User: A tyrosine sits among the helices of this site, on an XRE family transcriptional regulator from Paracoccus. Here are the target and an 81-residue minibinder.

Target: MQISESAQKLKALRQAAKMSIREIAFEVGMEKGKYEHYETRFKKPYLPADFADQLAHVLSLRGIARESVMALAGPIEQSVTEDDLHLGARYAKLSPRRQRMMRELLEELEAAEKANLQIAKAADGSPD

Starting binder: DRENIEVFLRFYRVFRRRPSKRTLKRALRIFRRFLKRYLNSGGDGDDGEEEDEEEVFEEMWELFELMWKRAERIEREERRQ

Structure prediction before any mutation:
């Protein structure tokens, strides 16, 4: 097989979402050519976990199940570094309350970043 | 185990594009306000009692900084491709 099963499945999921390569690359925040590499020349059996998460976020808005997309990352241990696994273990040692606090904090930070981007657009005077 | 890693993946998605000192300062400000709100929100939490705000801050911030450093490494590695 010249390209990985994950690359073939990624293409199929994008097509099911009715997204062009340009659209999905833009939504993921990746250059078109770099995204296209993952669909056409990627040879490893699994996508990087962080890329799969970005894809899952974008594709779920188009009706694709997150689980289907995250499956392309396979066993997460093969898709992340040992540092990532260590960070996961540190998070798991937090109390349930602290874990909830961390998740809620991330939501606030995400909302603030989105608002900051809107303020920057307004200050720039761009109509879009 | 997978759920825990997915928390970090969400963090990476949010911050990977803008790992600047300004973004970090903003995050610190939001974090301090969040802790004050959360710890003052009625006291009916799981234990309902005195959590030392500084101790909670230090524990959560340490993890946040490790995640931040990881996000910076990911962006650096992307540039080398």
């Amino acid at each position: 097989m010249q390209i990985s099963e994950s690359a073939q499945k990624l293409k199929a999921l994008r097509q099911a979402a009715k997204m062009s390569i340009r659209e999905i690359a833009f939504e993921v925040g990746m250059e078109k050519g770099k995204y296209e590499h993952y669909e056409t020349r990627f040879k490893k059996p699994y996508l990087p976990a962080d890329f799969a998460d970005q894809l899952a976020h974008v594709l779920s808005l188009r009706g694709i199940a997150r689980e289907s997309v995250m499956a392309l990352a396979g066993p997460i241990e093969q898709s992340v570094t040992e540092d990532d696994l260590h960070l996961g273990a540190r998070y798991a040692k937090l109390s349930p309350r602290r874990q909830r606090m961390m998740r809620e904090l991330l939501e606030e930070l995400e909302a603030a970043e989105k608002a900051n981007l809107q303020i920057a657009k307004a200050a720039d005077g761009s109509p879009d | 185990d997978r759920e825990n890693i997915e928390v970090f993946l969400r963090f990476y998605r949010v911050f990977r594009r803008r790992p600047s000192k300004r973004t970090l300062k903003r995050a610190l400000r939001i974090f301090r306000r969040f802790l004050k709100r959360y710890l003052n929100s009625g006291g009916d939490g799981d234990d309902g009692e005195e959590e030392d705000e500084e101790e909670v801050f230090e524990e959560m911030w340490e993890l946040f900084e490790l995640m931040w450093k990881r996000a910076e490494r990911i962006e650096r590695e992307e540039r080398r491709q």

Advisor: All structures and changes in binding discussed here are computed, not measured. Each variant is compared with the parent sequence, the best design so far. Mutations are in the binder, and the partners named for them belong to the target.

User: Phe34, in the binder's second helix, lies against Met101, Glu104, Leu105 and Glu108. Would you expect threonine in place of Phe34 to loosen the hold?

Advisor: No, it is predicted to tighten it, and this variant becomes the parent sequence. Threonine keeps Met101 and Leu105, while the binder's Arg33 pairs with Glu108. A small side chain may cover the nonpolar patch without pressing a ring against two glutamates.

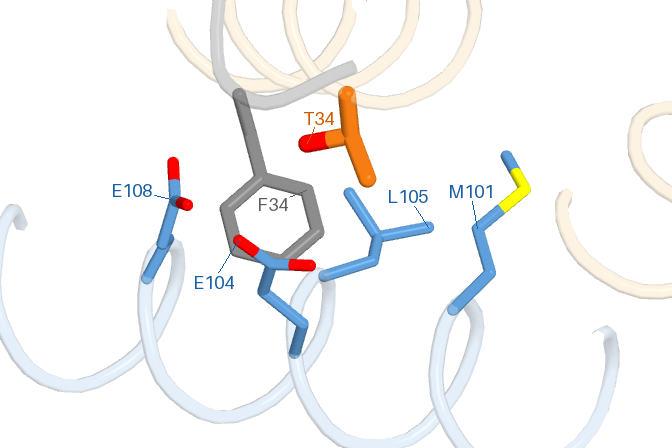
Threonine in place of Phe34 near Met101, Glu104, Leu105 and Glu108, with the old side chain gray, the new one orange and target residues blue. In every panel, a dashed line is a polar contact in that particular model; a bond that most other predictions lack is treated as absent in the text.

User: Val14, in the first helix, touches Glu110 and Glu113. How does leucine in place of Val14 affect the bound state?

Advisor: The bound state is predicted to be destabilised. No reliable pose emerges, so the new contacts are unknown, and crowding by the longer side chain is only a guess.

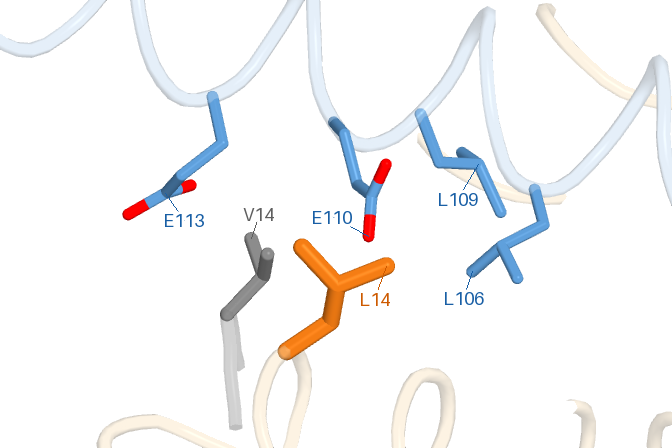
Leucine in place of Val14, with Leu106, Leu109, Glu110 and Glu113.

User: Phe8 contacts Leu87 and Tyr91, Tyr12 grazes Asp84 and Leu87, and Arg70 bonds to Thr81 and Asp84. Is the binder better with isoleucine in place of Phe8, arginine in place of Tyr12 and asparagine in place of Arg70?

Advisor: Yes, it is predicted to be far better, and all three carry forward. Ile8 rests on Leu87 and Gly88, Arg12 forms salt bridges with Asp50 and Asp84, and Asn70 hydrogen-bonds to Asp84 and touches Leu87. A positive charge between two aspartates plausibly helps, but no single mutation can be credited.

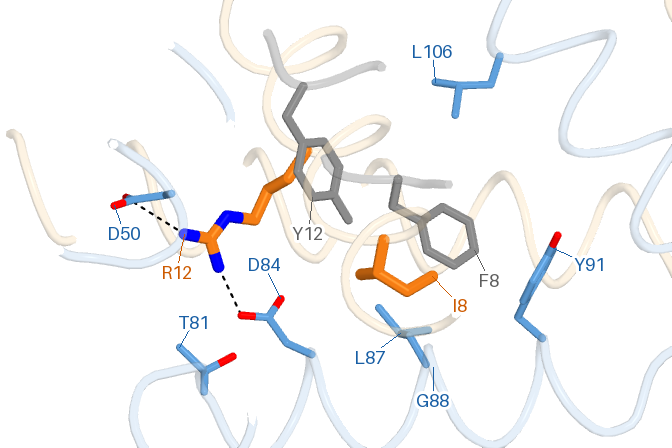
Isoleucine in place of Phe8 and arginine in place of Tyr12, with Asp50, Asp84, Leu87, Gly88 and Tyr91.

User: Arg13 forms salt bridges with Asp53, Glu110 and Glu113. Would asparagine in place of Arg13 weaken the grip?

Advisor: Yes, the predicted grip weakens. Asparagine finds no lasting partner, probably lacking both the reach and the charge for this acidic cluster.

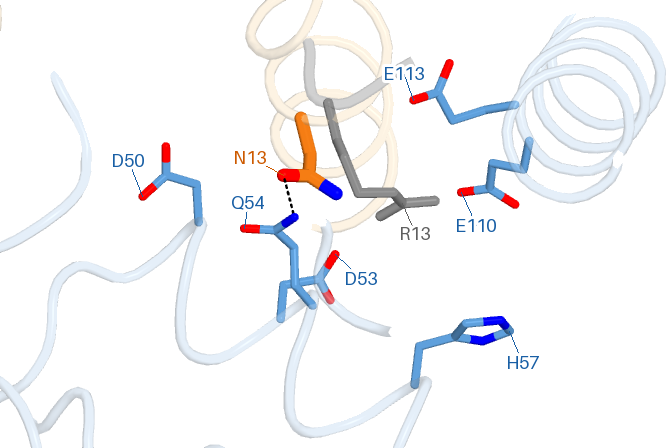
Asparagine in place of Arg13, with Asp53, His57, Glu110 and Glu113.

User: Asn70, in the third helix, bonds to Asp84 and touches Leu87. What does alanine in place of Asn70 do to the complex?

Advisor: Its computed stability is about the same, so the parent sequence stays. Alanine only brushes Leu87, suggesting that the hydrogen bond adds little.

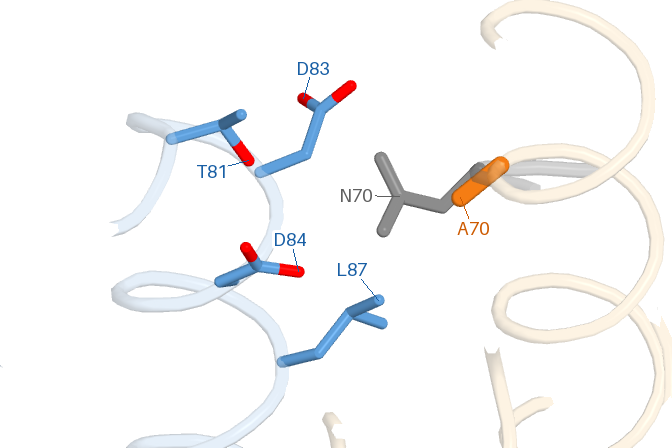
Alanine in place of Asn70, with Asp84 and Leu87.

User: Asn4 lies against Gly88, Tyr91 and Ala92. Does glycine in place of Asn4 make a better binder?

Advisor: No, the two are predicted to be on par, and asparagine stays. Glycine hardly meets Gly88 and Tyr91, so this side chain's packing seems dispensable.

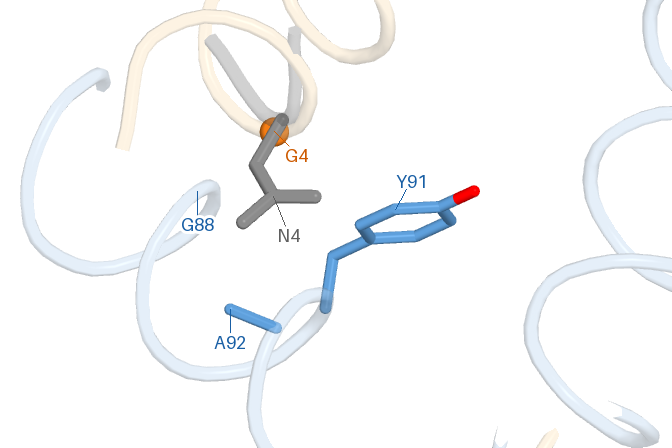
Glycine in place of Asn4, with Gly88, Tyr91 and Ala92.

User: Would glycine in place of Asn70, the partner of Asp84 and Leu87, loosen the hold?

Advisor: No, the modelled hold is essentially unchanged, and the parent sequence stands. Glycine just skims Asp83. Like alanine, it suggests that this position contributes little.

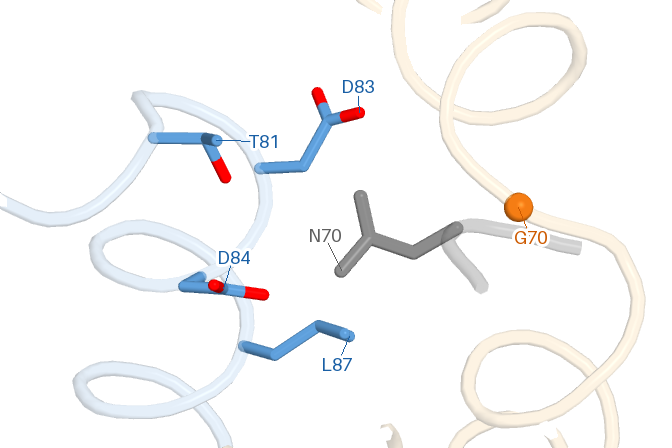
Glycine in place of Asn70, with Asp83, Asp84 and Leu87.

User: Arg2 hydrogen-bonds to the target's backbone at Met70 and Gly74 and leans on Ile76. How would you characterise the impact of asparagine in place of Arg2?

Advisor: The modelled complex is destabilised. Asparagine holds no steady contact, and the binder's Ile5 loses Ile76 and Glu77. Arginine's long reach to the backbone probably anchors this end of the helix.

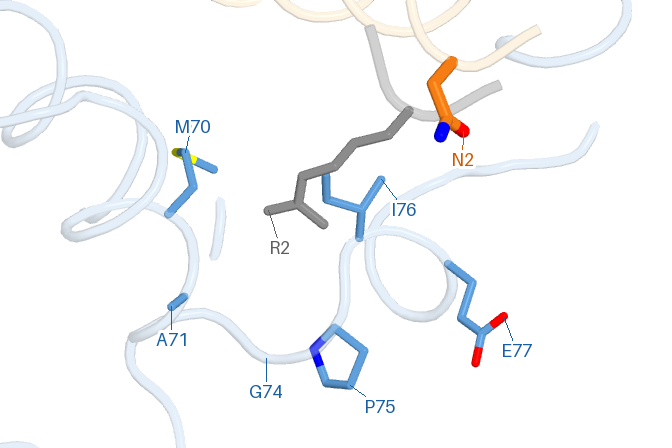
Asparagine in place of Arg2, with the target's Met70, Gly74 and Ile76.

User: Arg10 pairs with Glu110 and touches Leu106, but sits near the target's positive Arg66. Is phenylalanine in place of Arg10 an improvement?

Advisor: No, it gives a poorer binder in the prediction. The ring contacts Leu106 and Glu107, but losing the salt bridge may cost more than relieving the repulsion gains.

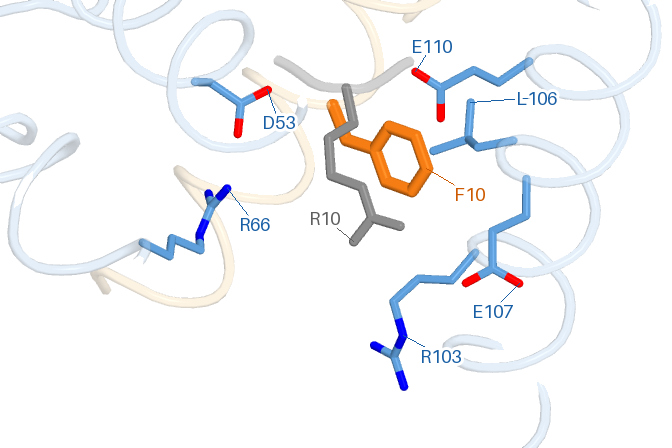
Phenylalanine in place of Arg10, with the target's Arg66, Leu106, Glu107 and Glu110.

User: Leu66 rests on Leu87. Would you expect phenylalanine in place of Leu66 to weaken binding?

Advisor: No, predicted binding barely changes, and leucine stays. The ring keeps Leu87 and adds His86, so there seems to be room for bulk but no reward.

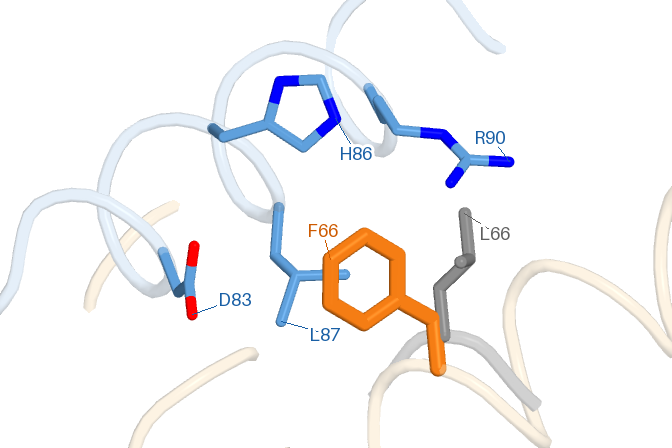
Phenylalanine in place of Leu66, with His86 and Leu87.

User: Arg10 pairs with Glu110, Phe11 contacts Met102, Leu106 and Leu109, and Arg26 has no steady partner. What happens to the bound state with leucine in place of Arg10, methionine in place of Phe11 and alanine in place of Arg26?

Advisor: It is strongly destabilised in the model. Leu10 touches only Leu106, Met11 hardly reaches that residue, and Ala26 remains free. The lost salt bridge and aromatic packing are both plausible causes, but their shares cannot be separated.

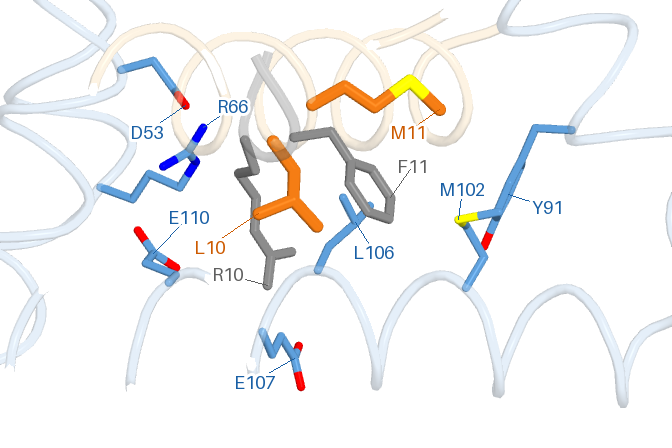
Leucine in place of Arg10 and methionine in place of Phe11, with Met102, Leu106 and Glu110.

User: Arg2 has its two backbone bonds and its contact with Ile76. Does isoleucine in place of Arg2 beat the parent sequence?

Advisor: No, it is predicted to bind less well. Isoleucine merely grazes Ile76 and Glu77, and a nonpolar side chain presumably cannot make up for the hydrogen bonds.

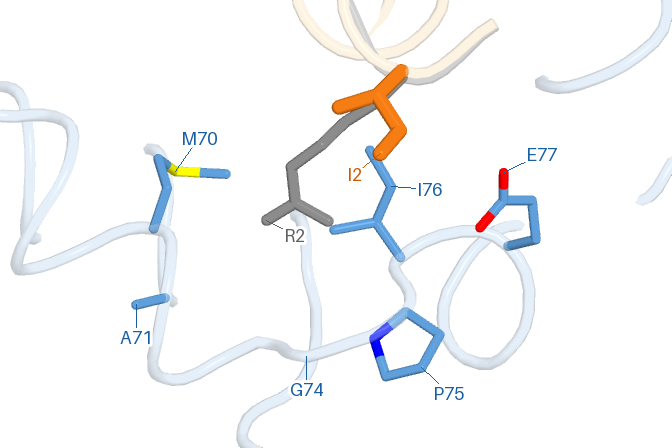
Isoleucine in place of Arg2, with the target's Met70, Gly74, Ile76 and Glu77.

User: Would aspartate in place of Arg2, facing the same backbone and Ile76, loosen the hold?

Advisor: Yes, the predicted hold loosens greatly. The binder shifts, and aspartate has no stable partner. Its negative charge probably suits backbone carbonyls and the target's nearby Glu77 even less than the neutral replacements do.

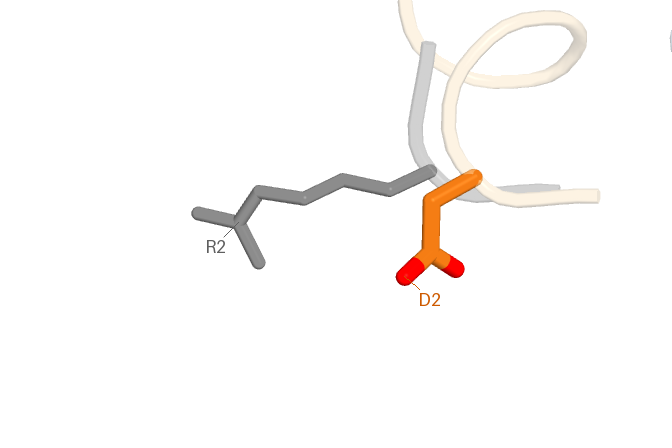
Aspartate in place of Arg2, with the old binder laid onto the new pose and no target residue close enough to draw.

User: Ile5 nestles among Ile76, Glu77, Val80 and Leu85. How does the complex respond to asparagine in place of Ile5?

Advisor: Its predicted stability drops sharply. Asparagine retains only Val80, and the binder's Arg2 loses its backbone bonds. This largely nonpolar patch appears to need a hydrophobic side chain.

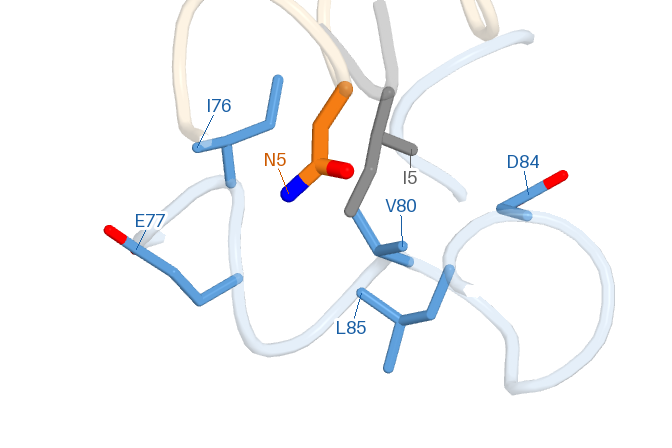
Asparagine in place of Ile5, with Ile76, Glu77, Val80 and Leu85.

User: Glu62, in the third helix, only brushes Arg90. Is the version with proline in place of Glu62 the better binder?

Advisor: No, they are computed to be level, so glutamate stays. Proline makes no lasting contact. It often disrupts helices, but there may be little to lose here at the interface.

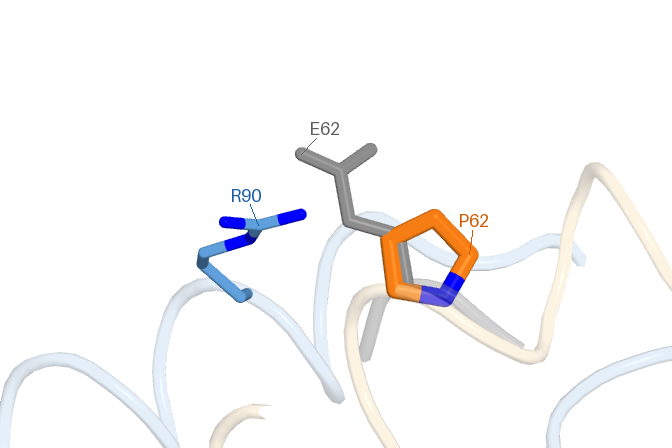
Proline in place of Glu62, with Arg90.

User: Ile74 lightly touches Thr81 and Asp84. Would glutamine in place of Ile74 slacken the grip?

Advisor: Yes, the modelled grip slackens. Glutamine still grazes Thr81, and the local contacts do not explain the loss.

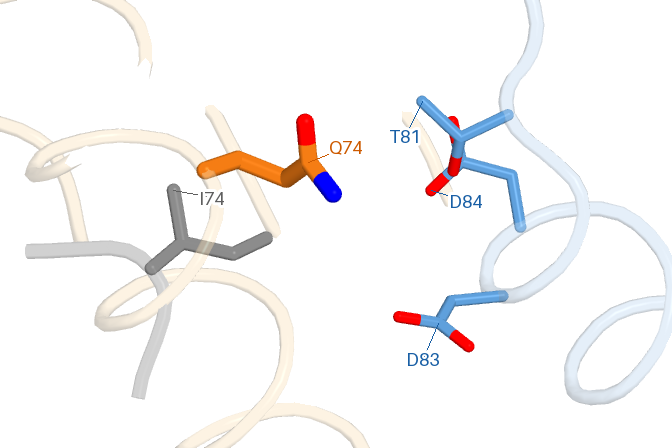
Glutamine in place of Ile74, with Thr81 and Asp84.

User: Leu9 contacts Ala49, Asp53 and Val80, Leu35 touches Met101, and Leu66 touches Leu87. What is the impact of alanine in place of Leu9, phenylalanine in place of Leu35 and tyrosine in place of Leu66?

Advisor: The bound state is predicted to be much less stable. Ala9 loses its partners, Phe35 keeps Met101, and Tyr66 bonds to Asp83 while touching His86 and Leu87. The gap at position 9 is a likely cause, though it is not tested alone.

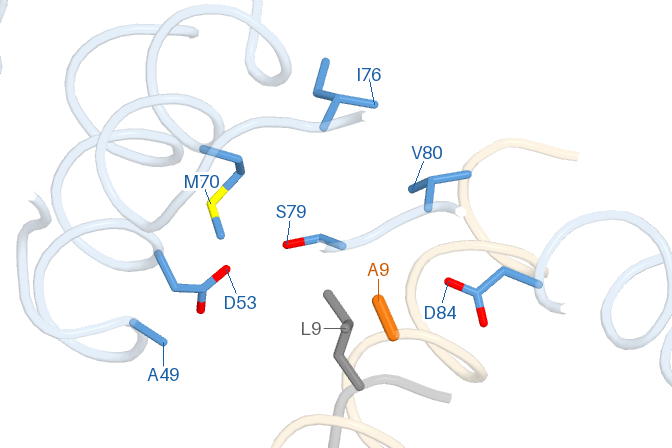
Alanine in place of Leu9, with Ala49, Asp53 and Val80.

User: Glu6 pairs with the target's Arg66, Arg13 bridges three acidic residues, and Phe15 skims Leu109. Is the binder better with leucine in place of Glu6, lysine in place of Arg13 and threonine in place of Phe15?

Advisor: No, it is predicted to be far poorer. Leu6 meets the target's Asp53, Met70 and Ile76, Lys13 scarcely reaches Asp50, and Thr15 has no steady partner. The lost salt bridges may be responsible, though no one mutation can be blamed.

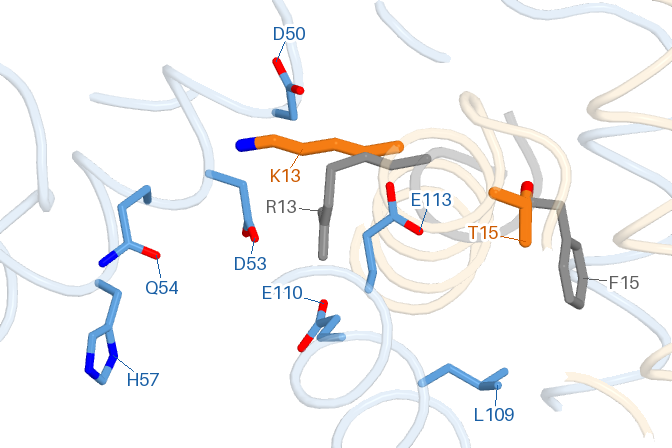
Lysine in place of Arg13 and threonine in place of Phe15, with Asp50, Asp53, Leu109, Glu110 and Glu113.

User: Val7 rests on Tyr91. Would you expect leucine in place of Val7 to loosen the hold?

Advisor: No, the predicted hold tightens, and leucine is kept. It retains Tyr91 and also reaches Leu106, probably filling nonpolar space that valine leaves open.

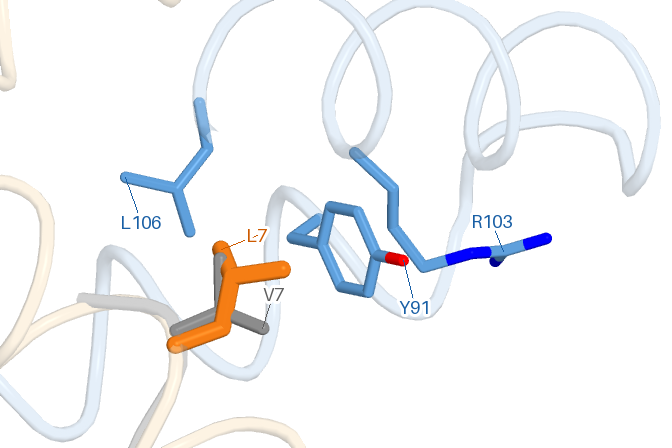
Leucine in place of Val7, with Tyr91 and Leu106.

User: Which design is best overall?

Advisor: That variant, with Leu7, Ile8, Arg12, Thr34 and Asn70. It is predicted to bind far better than the starting binder, with a confidently modelled interface.

Final binder: DRENIELILRFRRVFRRRPSKRTLKRALRIFRRTLKRYLNSGGDGDDGEEEDEEEVFEEMWELFELMWKNAERIEREERRQ

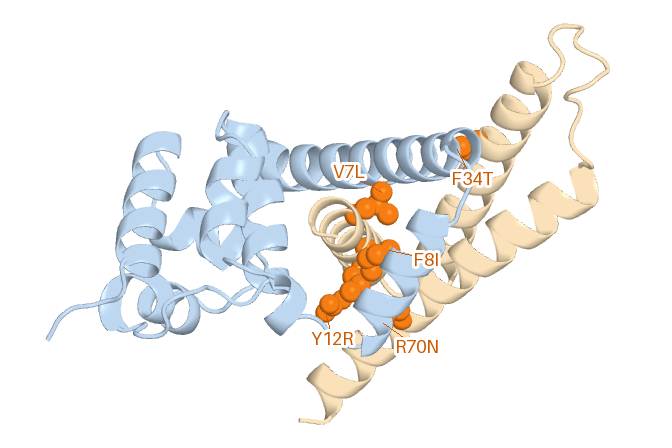
The final complex, with the target pale blue, the binder pale orange and side chains that differ from the start as orange spheres.

User: What does this target want from a binder?

Advisor: The predictions favour a first helix that combines hydrophobic packing with long, positive side chains. The binder's Ile5 covers the target's Ile76, Val80 and Leu85, and its Leu7 spans Tyr91 and Leu106. Its Arg2 reaches the target's backbone, while its Arg10 and Arg13 meet acidic residues. Ile8, Leu9, Phe11 and Arg12 also look well matched, though their evidence comes from combined mutations.

Elsewhere on the binder, threonine is favoured over phenylalanine at position 34, Ile74 is worth keeping, and positions 4, 62, 66 and 70 tolerate the single mutations tried. The predictions argue against replacing the arginines at 2, 10 and 13, above all with an acid at 2, against a polar residue at 5 and, less certainly, against leucine at 14.